Mutations in a nanobody designed against a Halococcus DUF2795 protein

A helical methionine, its flexible, nonpolar side chain set among leucines, marked the site addressed on the target, a DUF2795 domain-containing protein from Halococcus. The binder was a 125-residue nanobody. All structures and binding outcomes described here were computed, not measured.

Target sequence: MQEVKLGRIAPVLAELEYPISREAVVDQLGETTVLLADGKVNFGDLIDEANEETFDSHDSLLLETMNLLPRHAVGEPYQSEGEG

Starting nanobody: EVQLVESGGGLVEAGGSLRLSCVASGLTDHIKDMAWFRQVPGQEREFVSHIRVRDGSTYYADSVKGRFTISRDNAKNAMYLQMNELKPDDTAVYYCAASLIELSAIVDPDNWLFWGQGTQVTVSS

Here is the predicted structure of the unmutated complex.
């Protein structure tokens, strides 16, 4: 099982050959774990939620991946210097 | 992909000011968070400041609070760092960073997807 920090996901997705089917993404990266600030998520489970059956480009898969991330990836900032 | 280009670095005497700029291109409609980090050779990148695109809220590291101001121009896809009352300890390469999601762990460089090439700021005494 590979573990990938969130900031490292873009290079991982860049290694795929596009266009690529959702099934092929899951076959190649389905056991990858994405590490989040407050947890982790299996990439295969994440991509199984996608509506698209085919991703035409790195950007399209990256954007869908970011849209599918669990809500906990966007929690409160670690450091706050007061109200923004 | 997102590409980030920093500018505005230079040499300045202690007590002086500089303004850094970061211009974004690619996927710019999808950027949710932007930040400045800085790095001294041989050390890890250090968080400086953060701005959230959605509501314009800002956050600062304690070491720069009150001296630095982050701002953003949505029309130009540009972010700025106004640096006042500069100290020799502010000497570093300053990096612009961007994220396609609203981050919870903003001070950890490993959570940021895109980085610029950096611009050198040198503060002489």
């Amino acid at each position: 099982m590979q573990e990938v920090k969130l900031g490292r996901i873009a290079p991982v997705l860049a290694e795929l050959e596009y266009p690529i089917s959702r099934e092929a993404v899951v076959d190649q990266l389905g056991e990858t774990t994405v590490l989040l600030a407050d947890g982790k998520v299996n990439f295969g489970d994440l991509i199984d939620e996608a509506n698209e059956e085919t991703f035409d480009s790195h950007d399209s898969l990256l954007l869908e991946t970011m849209n599918l991330l669990p809500r906990h990836a966007v929690g409160e900032p670690y450091q706050s210097e007061g109200e923004g | 992909e997102v590409q980030l280009v920093e500018s505005g670095g230079g040499l300045v005497e202690a007590g002086g000011s500089l303004r850094l700029s970061c211009v974004a291109s690619g996927l710019t409609d999808h950027i949710k968070d932007m930040a400045w980090f800085r790095q001294v050779p041989g050390q890890e990148r250090e968080f400086v400041s953060h701005i959230r695109v959605r509501d314009g809220s800002t956050y600062y590291a304690d070491s720069v609070k009150g001296r630095f101001t982050i701002s953003r121009d949505n029309a130009k896809n540009a972010m700025y760092l106004q640096m006042n009352e500069l100290k020799p300890d502010d000497t570093a390469v300053y990096y612009c960073a961007a994220s396609l999601i609203e981050l919870s762990a903003i001070v950890d460089p490993d959570n940021w997807l895109f980085w610029g090439q950096g611009t050198q700021v040198t503060v002489s005494s």

Numbering runs sequentially along each chain and follows no antibody scheme. In the starting model the methionine, target M66, lay against L100, I101 and L113 of the binder's CDR3 loop, which also met target L62, L6 and G7, respectively. Binder D110 formed a salt bridge with target K5 and a backbone hydrogen bond with target G7. In CDR1, binder L27 rested on target D59 and L63, and binder H30 on target L63. Binder E1, in the framework, hydrogen-bonded to target H58 and made a backbone hydrogen bond with target D59, although the two negative charges lay close together. Each trial mutated the running best, initially this design, and was compared with it.

In trial 1, L100I in CDR3 scored below the starting design. The leucine had rested on target L62 and M66, whereas the variant could not be placed reliably on the target. Isoleucine is just as large but branches nearer the backbone, so this patch may be sensitive to shape.

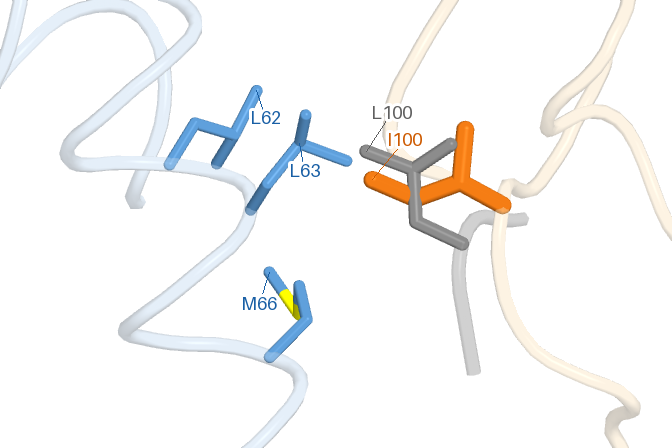
L100I beside target L62, L63 and M66, with the old side chain in gray, the new one in orange and target residues in blue. Here and below, any dashes link polar atoms that lie close in one sampled model; the discussion ignores those that don't recur across predictions.

Trial 2, L27Y in CDR1, underperformed in silico. The leucine had lain against target D59 and L63, and with tyrosine no dependable binding geometry emerged. The larger ring may have fitted that helix surface poorly.

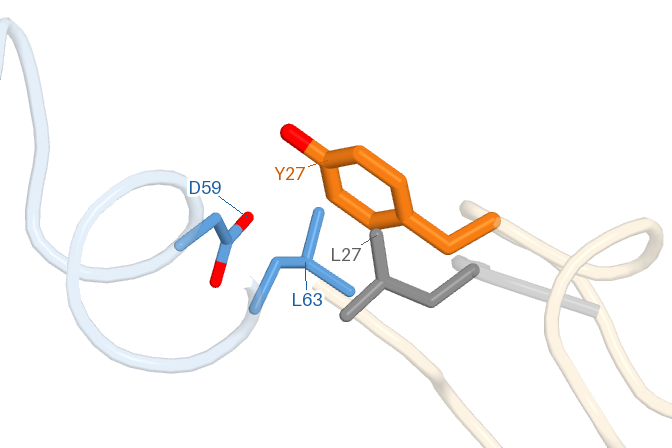
L27Y beside target D59 and L63.

Trial 3 introduced S57D in CDR2 and scored about level with the starting design. Neither serine nor aspartate made lasting contact with the target, so the added charge had no evident partner.

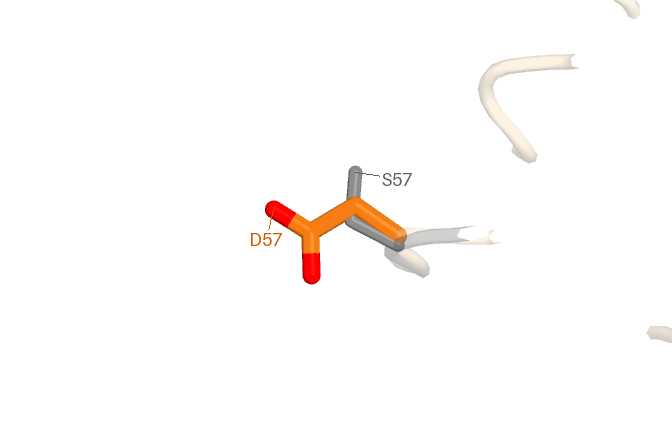
S57D, with the old binder overlaid on the new pose and no target residue near enough to draw.

The Y59N/L100I/L113W variant of trial 4 was less likely to bind, by the model. Binder Y59, in CDR2, had no stable contact, but both CDR3 leucines had touched target M66, and the variant's placement was uncertain. L100I had already been unfavorable alone, so the effects of the other mutations could not be judged.

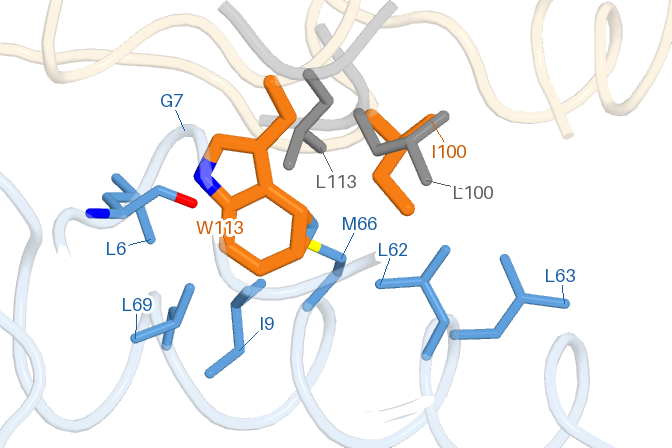
L113W and L100I among target residues including L6, G7, L62 and M66.

In trial 5, Y59A left the prediction essentially unchanged. This CDR2 position held no steady contact before or after, suggesting that its aromatic ring contributed little to the interface.

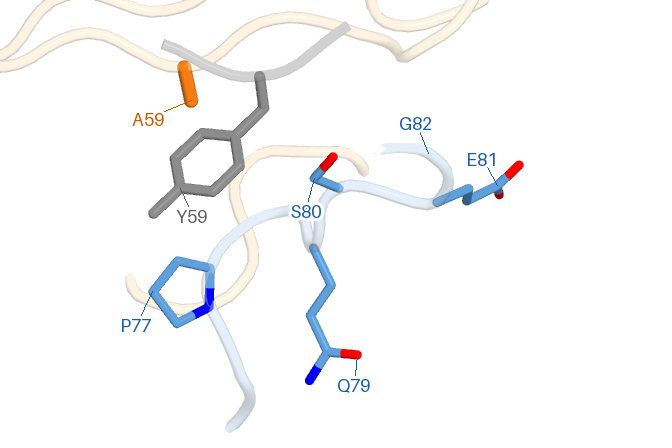
Y59A with target P77, Q79, S80, E81 and G82.

Trial 6, V107T in CDR3, performed much like the starting design in silico. Threonine replaces one methyl group of valine with a hydroxyl, and neither side chain engaged the target consistently.

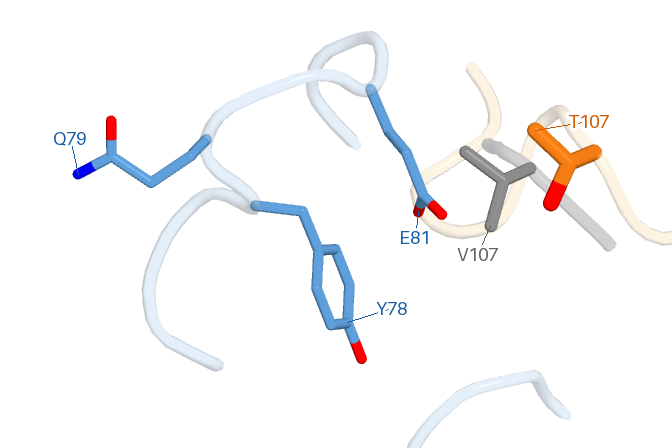
V107T with target Y78, Q79 and E81.

With Y59G in trial 7, the nanobody was about as likely to bind as before, by the model. Removing the side chain altogether neither made nor broke a lasting contact, in agreement with the alanine result.

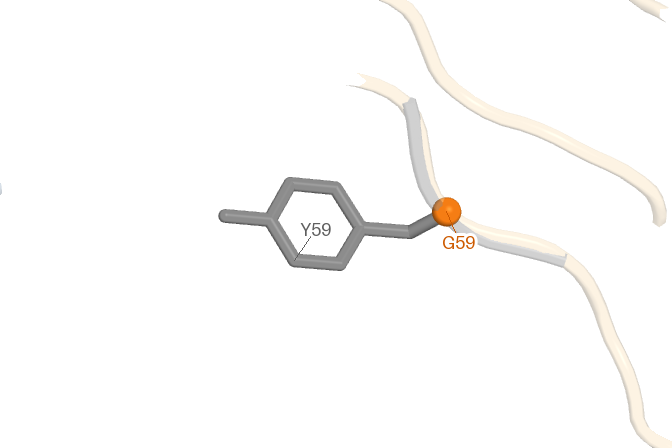
Y59G, with the old binder superposed on the new pose and no target residue within drawing range.

Trial 8 combined D33E/I101L/E102P, giving a design expected to be a weaker binder. Of the original residues, only binder I101 had been in steady contact, with target L6 and M66, and the variant lacked a trustworthy pose. Altered branching there or a proline constraining CDR3 could have been responsible, but neither was separated from the CDR1 mutation D33E.

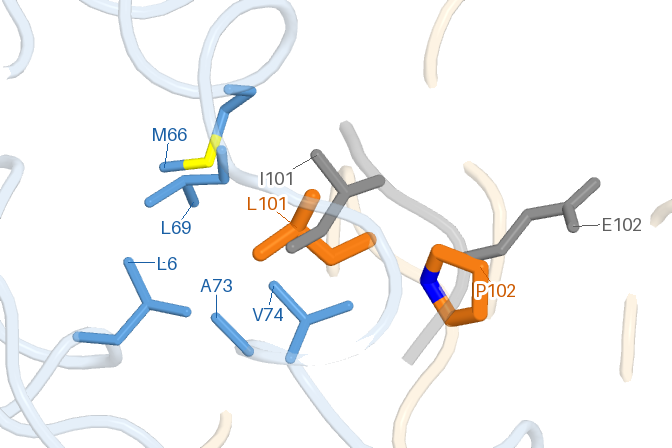
I101L and E102P with target L6, M66, L69, A73 and V74.

In trial 9, the CDR3 mutations I101V/S104F/W112Y scored below the starting design. Valine shortened the side chain that had met target L6 and M66, while binder S104 and W112 had only grazed target A37 and G7, respectively. Lost nonpolar contact or the bulk of phenylalanine might explain the result, but no reliable complex was available to distinguish them.

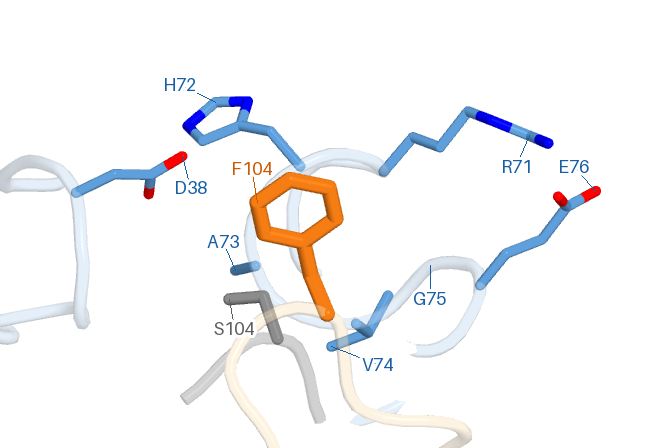
S104F with target D38 and the stretch from R71 to E76.

Trial 10, L27T/A105D/V107A, underperformed in silico. Binder L27 had covered target D59 and L63. In CDR3, A105 had just brushed target A37, and V107 had no regular partner. The variant could not be positioned with confidence. Replacing leucine with the smaller, more polar threonine was a plausible cause, though not an isolated one.

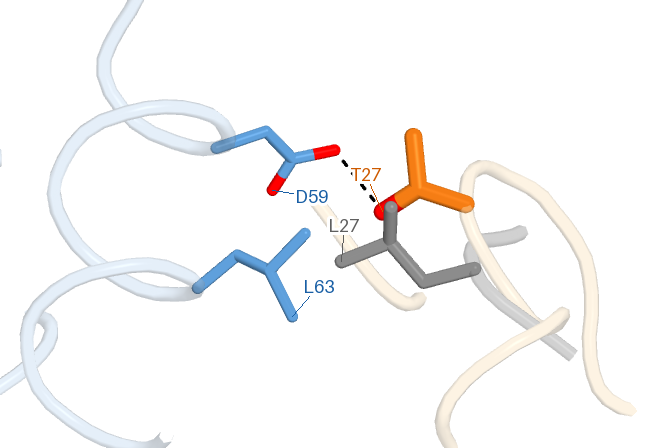
L27T beside target D59 and L63.

V107P, in trial 11, scored on a par with the starting design. The nanobody shifted on the target, but proline, like valine, formed no persistent contact. The starting design remained the running best, with no mutation carried forward.

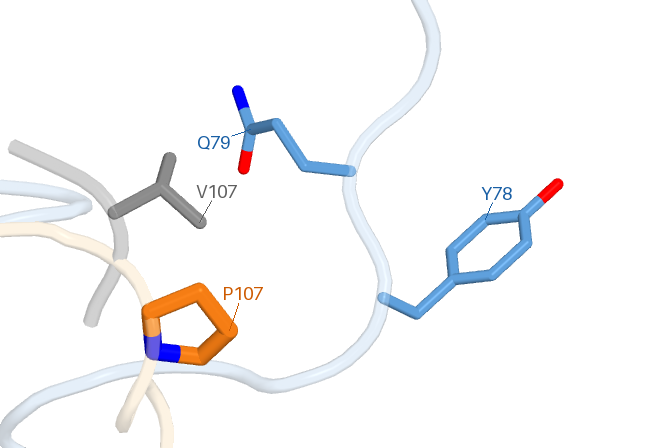
V107P with target Y78 and Q79.

In trial 12, N111E in CDR3 outperformed the starting design in silico. The asparagine had only skimmed target L6 and G7, whereas the glutamate lay against target A37 and hydrogen-bonded to its backbone. Loops often leave backbone amides free, and the longer side chain probably brought an acceptor within reach of one. This variant became the running best.

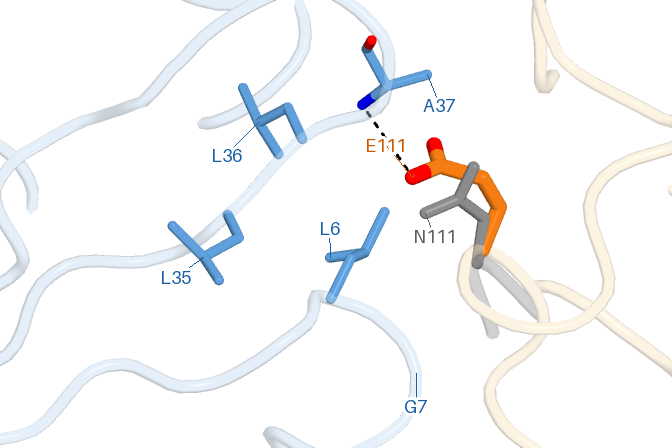
N111E with target L6, G7, L35, L36 and A37.

Trial 13 added L113Q in CDR3, and the result was expected to be a much stronger binder. The leucine had contacted target G7 and M66. Glutamine kept only the M66 contact, while neighboring binder F114 came to rest on target A10. An unbranched side chain with a polar tip can still lie along a methionine, and it may have let the loop settle more favorably, although these modest contact changes did not fully explain so large a gain. The running best now carried N111E/L113Q.

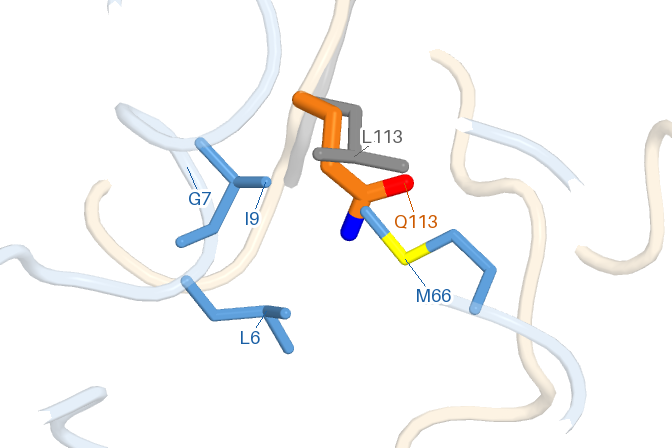
L113Q with target L6, G7, I9 and M66.

Trial 14, L27N in CDR1, scored far below the running best. Where leucine had sat against target D59 and L63, asparagine hardly reached them. Binder I101 also lost target L6 and M66, and binder E1 no longer rested on target H58 and approached the like charge of target D59. A new salt bridge from binder D108 to target K5 and contact between binder F114 and target L62 did not compensate. A small polar amide seemingly could not replace the hydrophobic contact with target L63.

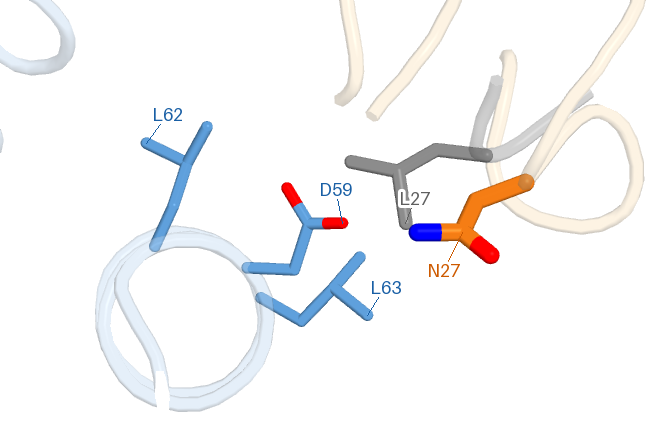
L27N beside target D59, L62 and L63.

The H30Y/L103F/A105D variant of trial 15 was less likely to bind, by the model. In CDR1, tyrosine kept the histidine's contact with target L63. In CDR3, phenylalanine made fuller contact with target L6 than leucine had, and aspartate, like alanine, scarcely met target A37. The pose moved, bringing binder I101 to target L69 and binder D108 into a salt bridge with target K5. However, binder E111 lost its hold on target A37, and binder E1 lost its packing against target H58 and neared target D59. Those losses may have outweighed the gains, but no single mutation could be blamed.

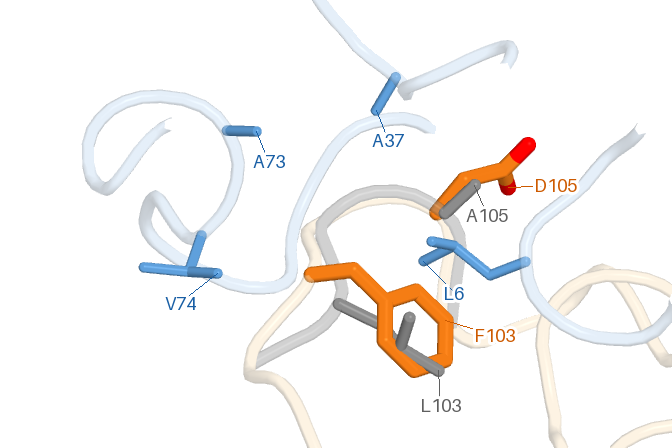
L103F and A105D with target L6, A37, A73 and V74, the old binder overlaid on the new pose.

In trial 16, F114P in CDR3 underperformed the running best by a wide margin in silico. The phenylalanine had leaned on target A10, and the proline variant found no convincing placement. Proline removes both the aromatic ring and a backbone hydrogen-bond donor, so it may have distorted the end of the loop as well as costing that contact.

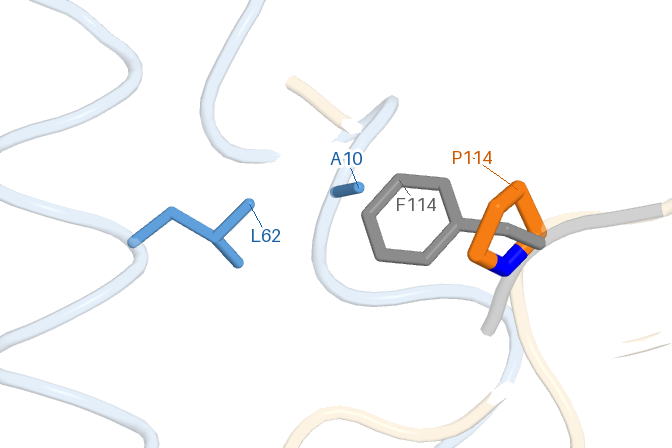
F114P with target A10 and L62, the variant superposed on the earlier design's pose.

Trial 17, L100F in CDR3, gave a design expected to be a far weaker binder. The ring contacted target L63 and M66 in place of L62 and M66, and the nanobody was displaced. Binder E111 lost both its hydrogen bond and its packing at target A37, while binder E1 ceased resting on target H58 and drew near target D59. Binder D108 and F114 gained target K5 and L62, respectively. Together with L100I, this suggested that the patch suited the particular shape of leucine and that hydrophobicity alone was not enough.

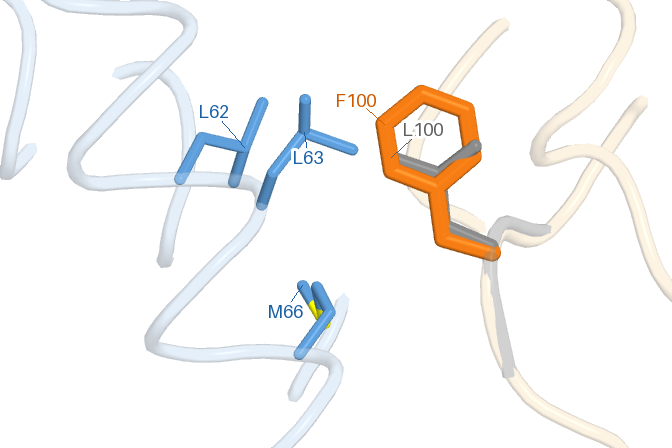
L100F with target L62, L63 and M66, the old binder overlaid on the new pose.

Trial 18 applied L27Y to the N111E/L113Q design and scored below it. Here the tyrosine retained the leucine's contacts with target D59 and L63. Elsewhere, binder E1 lost its packing on target H58, binder E111 lost its hydrogen bond to target A37, and the salt bridge with target K5 passed from binder D110 to D108. The ring appeared to be accommodated only at the expense of other interactions.

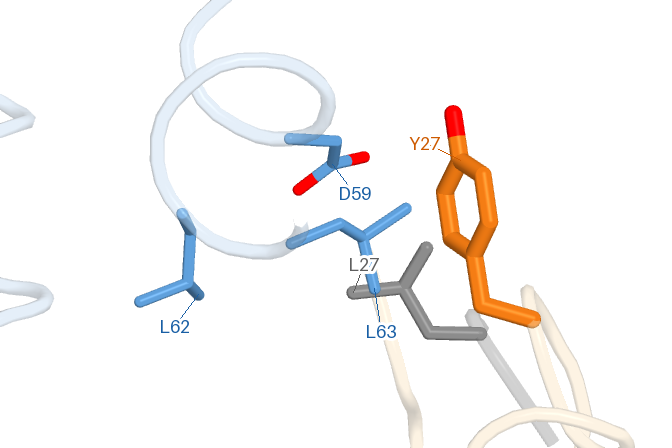
L27Y beside target D59, L62 and L63.

In trial 19, H30Y/A105S/W112Y was more likely to bind than the running best, by the model, and was retained. The mutated positions behaved as before: binder Y30 in CDR1 lay on target L63, while S105 and Y112 in CDR3 only brushed target A37 and G7, respectively. The new contacts came from their neighbors, as binder S104 hydrogen-bonded to target D38, binder E111 reached target L36, and binder Q113 met target L6. A subtle adjustment of CDR3 may have been responsible, but the benefit could not be assigned to any one mutation.

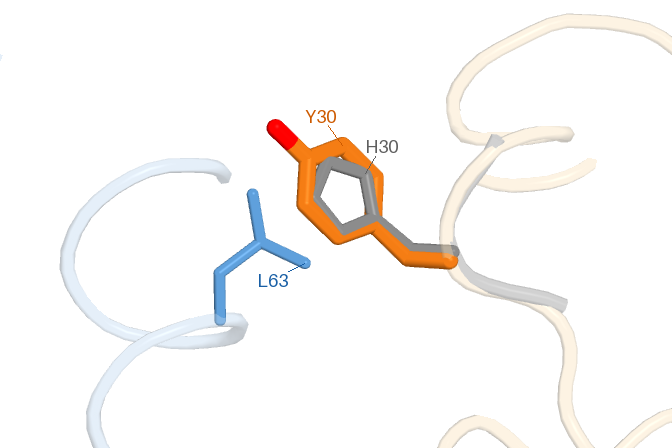
H30Y beside target L63.

The best design overall was this variant, carrying H30Y/A105S/N111E/W112Y/L113Q. It was expected to be a far stronger binder than the starting nanobody, and its interface was predicted with confidence.

Final nanobody: EVQLVESGGGLVEAGGSLRLSCVASGLTDYIKDMAWFRQVPGQEREFVSHIRVRDGSTYYADSVKGRFTISRDNAKNAMYLQMNELKPDDTAVYYCAASLIELSSIVDPDEYQFWGQGTQVTVSS

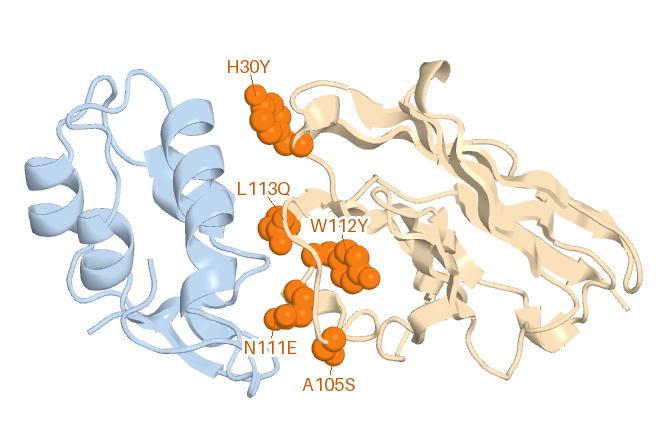
The whole final complex, with the target in pale blue, the binder in pale orange and side chains that differ from the start as orange spheres.

The predictions favored a binder that covered the target's nonpolar patch with well-fitted aliphatic side chains: L27 on target D59 and L63, L100 on target L62 and M66, and I101 on target L6, M66 and P70. Single mutations supported both leucines, whereas I101 was changed only in combinations. Beside them, glutamine was strongly preferred to leucine at binder position 113, against target M66 and L6, and phenylalanine to proline at 114, against target A10. Either histidine or tyrosine at binder position 30 could lie on target L63.

Around this patch, the favored design placed polar groups, most clearly binder E111, long enough to hydrogen-bond to the backbone of target A37. Binder D110 paired with target K5 and G7, E1 with target H58 and D59, and S104 with target D38, although none of these was mutated alone. The mutations tried singly at binder positions 57, 59 and 107 made little difference. The predictions argued against tyrosine or a small polar residue at binder position 27, isoleucine or phenylalanine at 100, and proline at 114, and against changes that gained new contacts while giving up the hydrogen bond to target A37.